Client: Which surface does my helical minibinder cover? The target is an RNase H type-1 domain-containing protein from Juglandaceae.

Target: MMAEKNLDQCTNQASFPVVSWQAPPVDWFKINWDGAVDKAKGLIGIGVVIRDSFGQVIVAMRQGKKLYPDPLLAKSYGALQAVKVAWEIGLHQIILEGDSLQVTKALVEDREALSSSSMFWSEARFYLKLFAKWEVSHIRRNDNHIAHLLAKDALTIFDLIITMEDPLTCIAAFL

Starting binder: QEEEEEKDEEELERFEKKFGFYQKLLEKFRKEMEESERNGNEEEEEEVASYFFLFFEMFFDFIELFLRFLERRRRRR

Modelled complex:
């Protein structure tokens, strides 16, 4: 369990021990998300993974988008996309989980601000309140690695790709 | 039932409050566009225009949510 391997790329790299991601309770779904940027190309990449109480991936989403490549904007936009896909597939009880303290705090705070980042998390907050039950959780990057890999991989595409019930090769080692 | 009607009214209030927020956002981006045009910076104009586009994308998605809410409420009579 002492071996460590590079997990930043969506390749068949060998895994290292991963500690602390926890499956949600029965009838809940856990949504991990991240955003990545490519400043040279002016792109952001969004990664989302939704898992059930058995830890089974039911959705993996990758989205590349031409947007100002700021990490806060990418993570804020990613939060909005994560809750939107969860809502559209009909989930009722969710835990939204990401590695940005600023965004996760903003999602639960009832404050209104008028900035580019705040418009995304304000909209995400509105979607959250549509669910029967919802929670927001902050975790470390190492515990959010699947979403991070999906976000990085998304930088190579120009559209939205949603995969259901068939996990991508790059994240299979963590399932 | 009366409990379902109270939940509908609460959700309606949230939609109305969010409409107000969209009005504030639109005014903010309108002012930013006017400032960028006054400055003559084409890069700033493109950046602000891209945020206008995202604003309308979000707004139309929100309108769809609202219309779905109204249809569900109508059917529950």
């Amino acid at each position: 369990m002492m071996a460590e391997k590079n997990l930043d790329q969506c390749t068949n790299q060998a895994s290292f021990p991963v500690v602390s991601w926890q499956a949600p309770p029965v009838d809940w779904f856990k949504i991990n998300w991240d955003g990545a940027v490519d400043k040279a190309k002016g792109l952001i990449g969004i990664g989302v993974v939704i898992r059930d109480s058995f830890g089974q991936v039911i959705v993996a989403m990758r989205q590349g988008k031409k947007l100002y490549p700021d990490p806060l904007l990418a993570k804020s936009y990613g939060a909005l996309q994560a809750v939107k896909v969860a809502w559209e597939i009909g989930l009722h009880q969710i835990i939204l989980e990401g590695d940005s303290l600023q965004v996760t705090k903003a999602l639960v705070e009832d404050r209104e601000a008028l900035s580019s980042s705040s418009m995304f998390w304000s909209e995400a907050r509105f979607y959250l309140k549509l669910f029967a039950k919802w929670e927001v959780s902050h975790i470390r990057r190492n515990d959010n690695h699947i979403a991070h890999l999906l976000a990085k991989d998304a930088l190579t595409i120009f559209d939205l790709i949603i995969t259901m019930e068939d996990p991508l090769t790059c994240i299979a080692a963590f399932l | 039932q009366e409990e379902e009607e109270e939940k509908d009214e609460e959700e309606l209030e949230r939609f109305e409050k969010k409409f107000g927020f969209y009005q504030k956002l639109l005014e903010k981006f309108r002012k930013e566009m006017e400032e960028s045009e006054r400055n003559g910076n084409e890069e700033e104009e493109e950046e602000v225009a891209s945020y206008f586009f995202l604003f309308f994308e979000m707004f139309f998605d929100f309108i769809e949510l609202f219309l779905r809410f109204l249809e569900r409420r109508r059917r529950r009579r």

Consultant: Its two helices cover a largely hydrophobic helical patch around the target's Met119, Phe120 and Phe126, plus loops carrying Leu67 and Leu114. All structures and binding effects here are a model's judgments, not measurements. Mutations are the binder's; residues with three-letter names are the target's unless I say otherwise.

Client: What does a candidate with R14L, E47R and S50Q do?

Consultant: The binder's Arg14 grazes Phe126, Lys129 and Leu130, its Glu47 grazes Tyr68, and its Ser50 has no steady partner. The trio is predicted to boost binding and becomes the current lead. The leucine packs against Lys129, the arginine against Tyr68 and the glutamine against Leu67, probably firming up both ends of the interface.

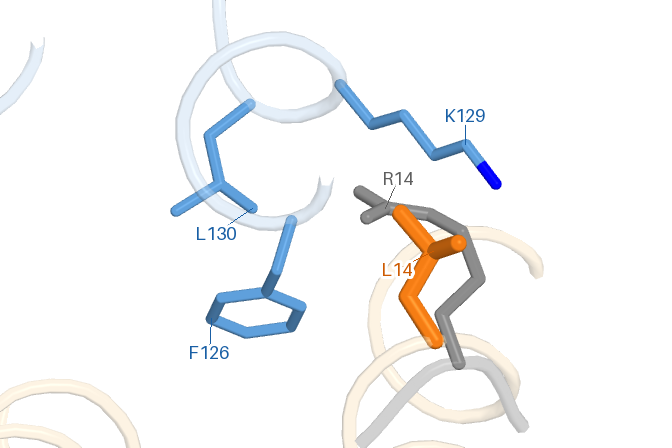
R14L beside the target's Phe126, Lys129 and Leu130, with old side chains gray, new ones orange and target residues blue. The close-ups each come from a single predicted structure, whose polar contacts are dashed; some don't hold up in repeat predictions, and the text doesn't count them.

Client: And K18E, F21Y and F62H?

Consultant: The lysine bonds to Ser122 and Glu123, the first phenylalanine rests on Glu112, Leu114 and Ser122, and the second on Phe126. Predicted affinity rises, making this the current lead. The tyrosine adds hydrogen bonds to Ser118 and nearby backbone, including Ala113, while the histidine bonds to Glu123. These may outweigh placing the new glutamate near Glu123's like charge.

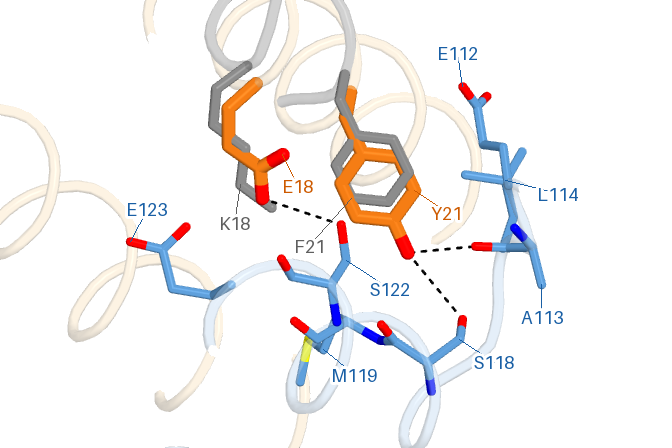
F21Y and K18E with the target's Ala113, Ser118, Ser122 and Glu123.

Client: What about L14Y, L25M and Q50E?

Consultant: One leucine touches Phe126 and Lys129, the other Leu114 and Met119; the glutamine packs on Leu67 and bonds to Tyr68's backbone. Predicted affinity is lower. The tyrosine adds backbone bonds and the methionine keeps its partners, but the glutamate, unable to donate a hydrogen bond, nearly loses contact, a plausible cause.

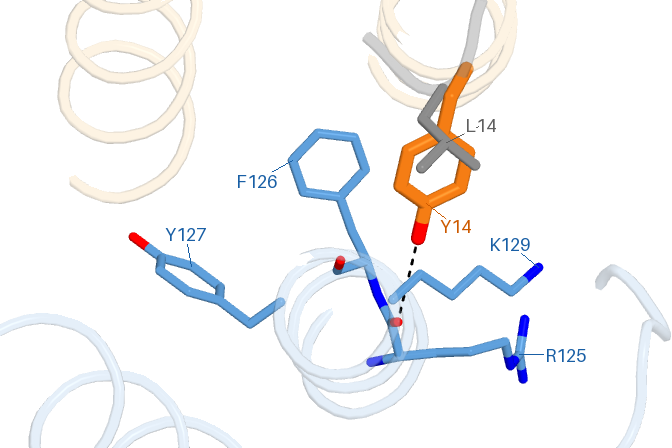
L14Y near the target's Arg125, Phe126 and Lys129.

Client: Suppose we take Q50K, Y51F and L54F.

Consultant: All three originals touch Leu67, with the tyrosine also reaching Tyr68, Leu73 and Ser116, and the leucine Lys65. This is predicted to weaken binding sharply. No reliable pose emerges, so the cause stays open.

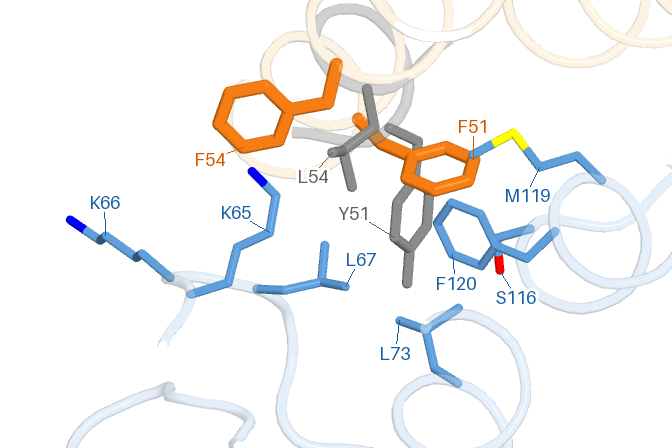
Y51F and L54F overlaid on the earlier pose, near the target's Lys65, Leu67 and Ser116.

Client: How do K17E, Y21W and L54F fare?

Consultant: The lysine pairs with Asp110, the tyrosine bonds around Ala113 and Ser118, and the leucine touches Lys65 and Leu67. Predicted affinity holds steady, and the current lead stays. The salt bridge goes, but tryptophan keeps the Ala113 bond and phenylalanine adds Tyr77 and Phe120, perhaps compensating.

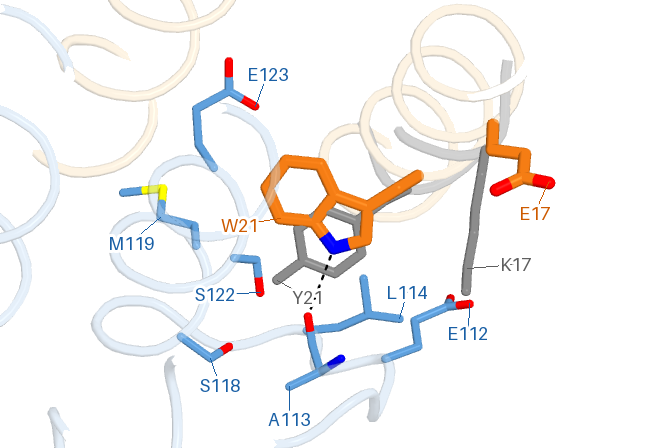
Y21W and K17E with the target's Glu112, Ala113 and Met119.

Client: And E11D, E57S and M58R?

Consultant: The glutamates meet Leu130 and Lys65 respectively; the methionine nestles among Leu80, Met119, Phe120 and Glu123. Predicted affinity falls steeply, with no dependable pose. Burying arginine's charge in that greasy center is a likely, though unisolated, cause.

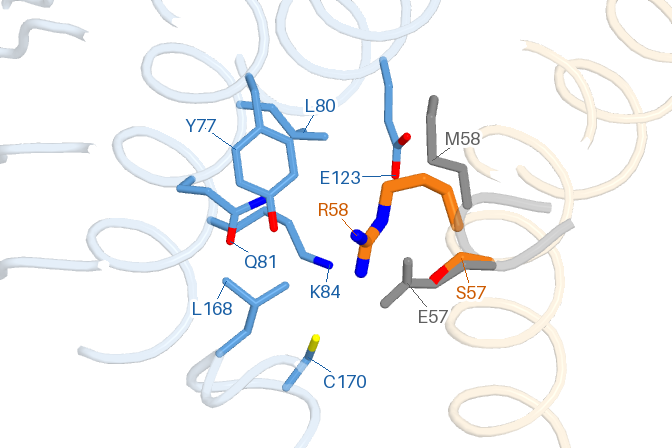
M58R and E57S near the target's Leu80, Lys84 and Glu123.

Client: What happens with K28Y and L54A?

Consultant: The lysine lies against Leu114, the leucine against Lys65 and Leu67. The pair is predicted to strengthen binding and becomes the current lead. The tyrosine covers Leu114 and Ser115, and the alanine meets Phe120. The binder's Glu43 now bonds to Tyr68 and its Phe55 reaches Met119, suggesting the helix settles more snugly.

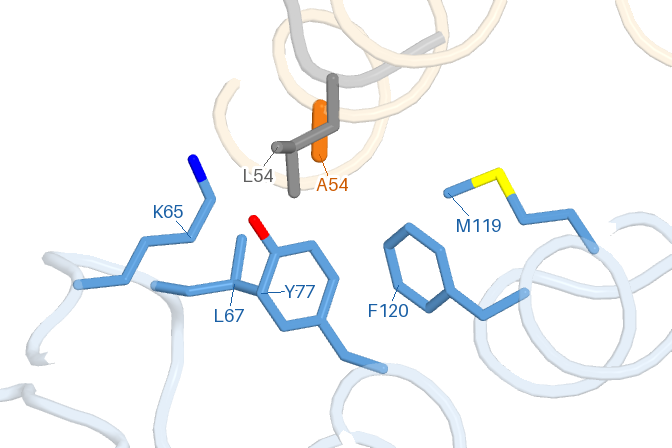
L54A among the target's Lys65, Leu67 and Phe120.

Client: How about E11L and F29H?

Consultant: The glutamate touches Leu130, the phenylalanine Met119. Predicted affinity is essentially unchanged, so neither is kept. Leucine only brushes Leu130 and histidine still meets Met119, suggesting tolerant positions.

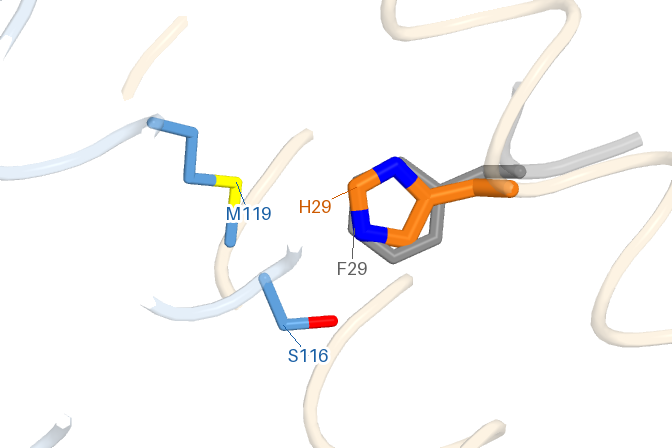
F29H beside the target's Ser116 and Met119.

Client: And L25M, F29L and N39E?

Consultant: The leucine contacts Leu114 and Met119, the phenylalanine Met119, and the asparagine nothing steadily. Predicted affinity stays level, as does the current lead. Methionine adds Ser115 while the new leucine slips back from Met119, possibly an even trade; the glutamate finds no partner.

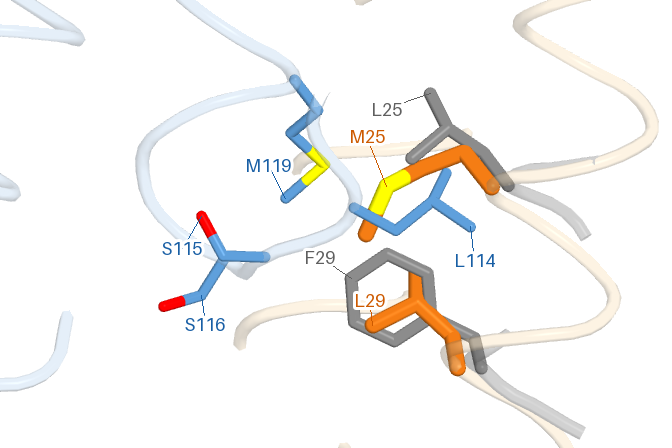
L25M and F29L near the target's Leu114, Ser115 and Met119.

Client: What of E43A and F55Y?

Consultant: The glutamate hydrogen-bonds to Tyr68, and the phenylalanine leans on Met119. These are predicted to diminish binding greatly, leaving no trustworthy pose. Alanine cannot make that bond, and a hydroxyl may fit poorly beside Met119; either could matter.

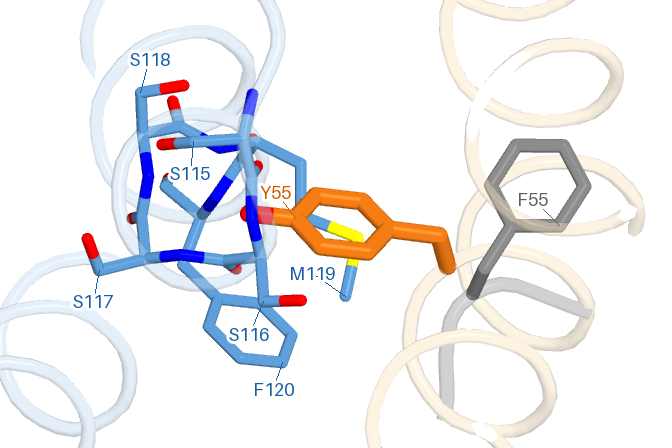
F55Y overlaid on the earlier pose, near the target's Ser116, Met119 and Phe120.

Client: And E43D, F55T and D61W?

Consultant: The first two originals again hold Tyr68 and Met119, while the aspartate pairs with Lys84. Predicted affinity falls. The shorter acid loses Tyr68, threonine scarcely reaches Met119, and tryptophan cannot form the salt bridge, so the cost may be shared.

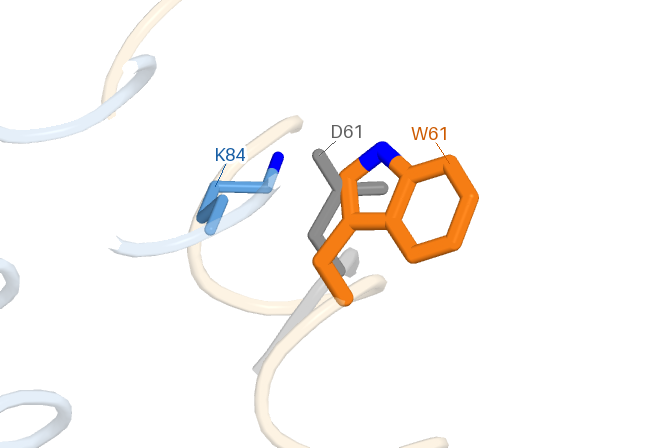
D61W beside the target's Lys84.

Client: What do F29Y and L65E do?

Consultant: The phenylalanine touches Met119; the leucine sits among Trp87, Phe126 and Tyr127. Predicted affinity is far lower, and no convincing pose forms. Since position 29 tolerates other changes, I suspect the charge placed among those aromatic rings.

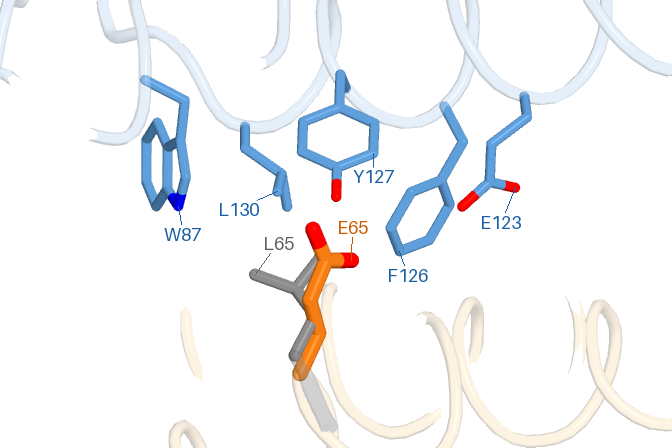
L65E overlaid on the earlier pose, among the target's Trp87, Phe126 and Tyr127.

Client: Consider F15V, K24Y and D61E.

Consultant: The phenylalanine touches Phe126, the lysine Glu112 and Leu114, and the aspartate Lys84. The set is predicted to weaken binding severely. Valine and glutamate keep their partners, but tyrosine forfeits the Glu112 salt bridge, and bonds to Ala113 and Tyr68 vanish elsewhere. That may only partly explain so large a drop.

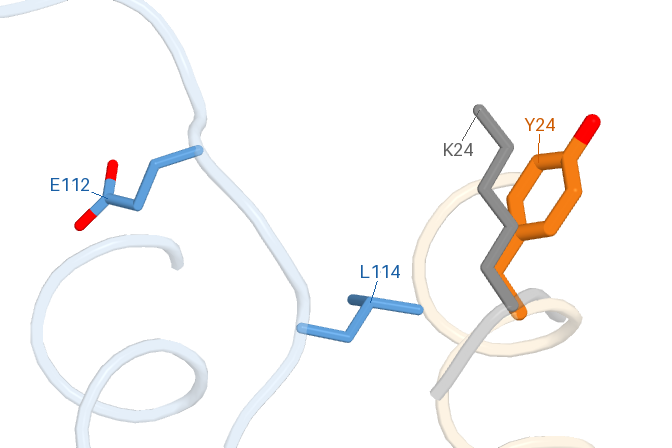
K24Y beside the target's Glu112 and Leu114.

Client: And Y21H, Y28W and F55I?

Consultant: The first tyrosine bonds to Ala113 and Ser122, the second covers Leu114 and Ser115, and the phenylalanine meets Met119. This candidate is predicted to diminish binding. Tryptophan adds a backbone bond and isoleucine retains Met119, but histidine loses Ala113 and Leu114, perhaps being too short.

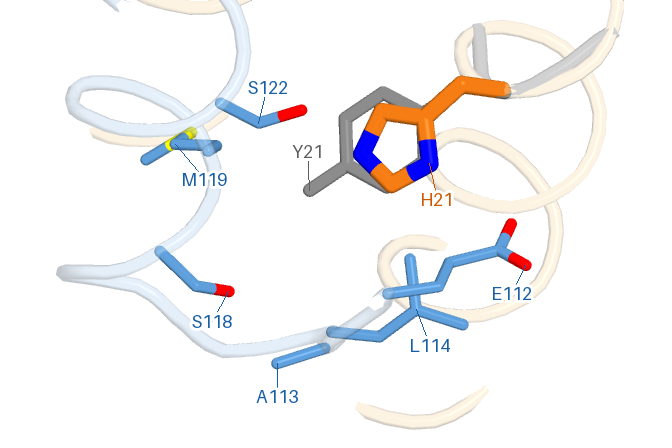
Y21H with the target's Glu112, Ala113, Leu114 and Ser122.

Client: What about K24R, Y51D and L65A?

Consultant: The lysine pairs with Glu112, the tyrosine spans Leu67, Tyr68, Leu73 and Ser116, and the leucine meets Trp87, Phe126 and Tyr127. Predicted affinity is about the same, so these are not kept. Arginine preserves the salt bridge and aspartate bonds to Ser116. The contacts don't explain why shedding so much packing costs so little.

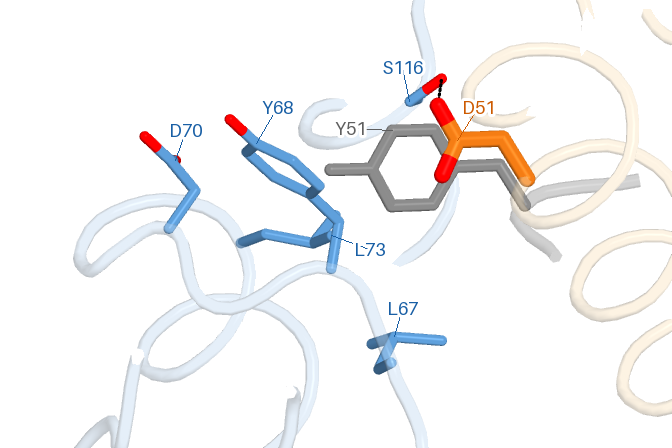
Y51D near the target's Leu67, Tyr68 and Ser116.

Client: And Y21N, E43L and Q50F?

Consultant: The tyrosine bonds to Ala113 and Ser122, the glutamate to Tyr68, and the glutamine to Tyr68's backbone. Predicted affinity is lower. Asparagine and leucine have no steady contacts, and phenylalanine shifts to Lys66, probably loosening the grip on both loops.

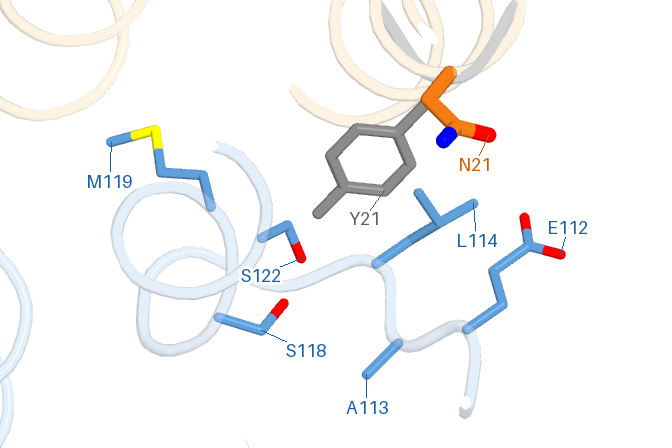
Y21N near the target's Ala113, Leu114 and Ser122.

Client: How do E57Y and H62Y compare?

Consultant: The glutamate pairs with Lys65; the histidine bonds to Glu123 and touches Phe126. The pair is predicted to weaken binding. Only the Phe126 contact survives, so the lost polar links are the likely reason.

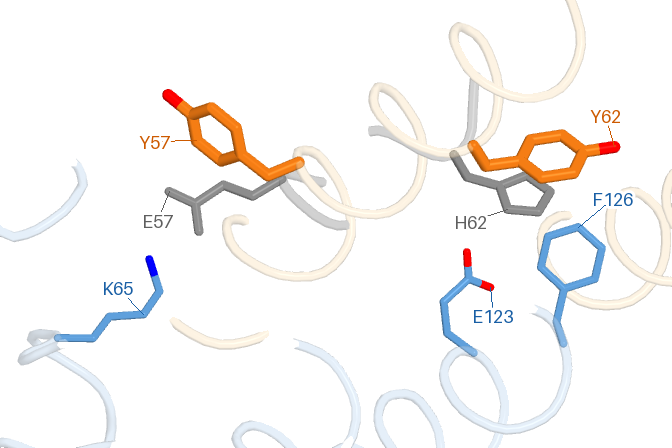
H62Y and E57Y with the target's Lys65, Glu123 and Phe126.

Client: Which design comes out best?

Consultant: The current lead, carrying R14L, K18E, F21Y, K28Y, E47R, S50Q, L54A and F62H. Its predicted affinity is far higher than at the start, with a confidently modelled interface.

Its sequence: QEEEEEKDEEELELFEKEFGYYQKLLEYFRKEMEESERNGNEEEEERVAQYFFAFFEMFFDHIELFLRFLERRRRRR

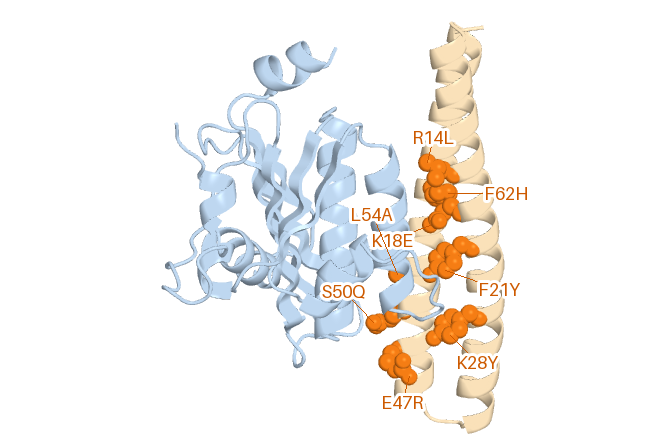
The whole final complex, target pale blue and binder pale orange, with changed side chains as orange spheres.

Client: So what does this target want?

Consultant: Mutations come in groups, so individual roles are inferred. The predictions favor a hydrophobic center, with the binder's Phe55 and Met58 against Met119, and a large, hydrogen-bonding aromatic at position 21 beside Ala113. They also favor the binder's Tyr28 over Leu114, its His62 beside Glu123, and its Glu43 and Gln50 at Tyr68. Around the rim, they favor a positive side chain at 24 facing Glu112, and the binder's Glu57 and Asp61 facing Lys65 and Lys84. Alanine suits position 54, though phenylalanine is tolerated. They disfavor charges at 50, 58 or 65, smaller residues at 21, and replacing the rim's charged side chains with aromatic rings.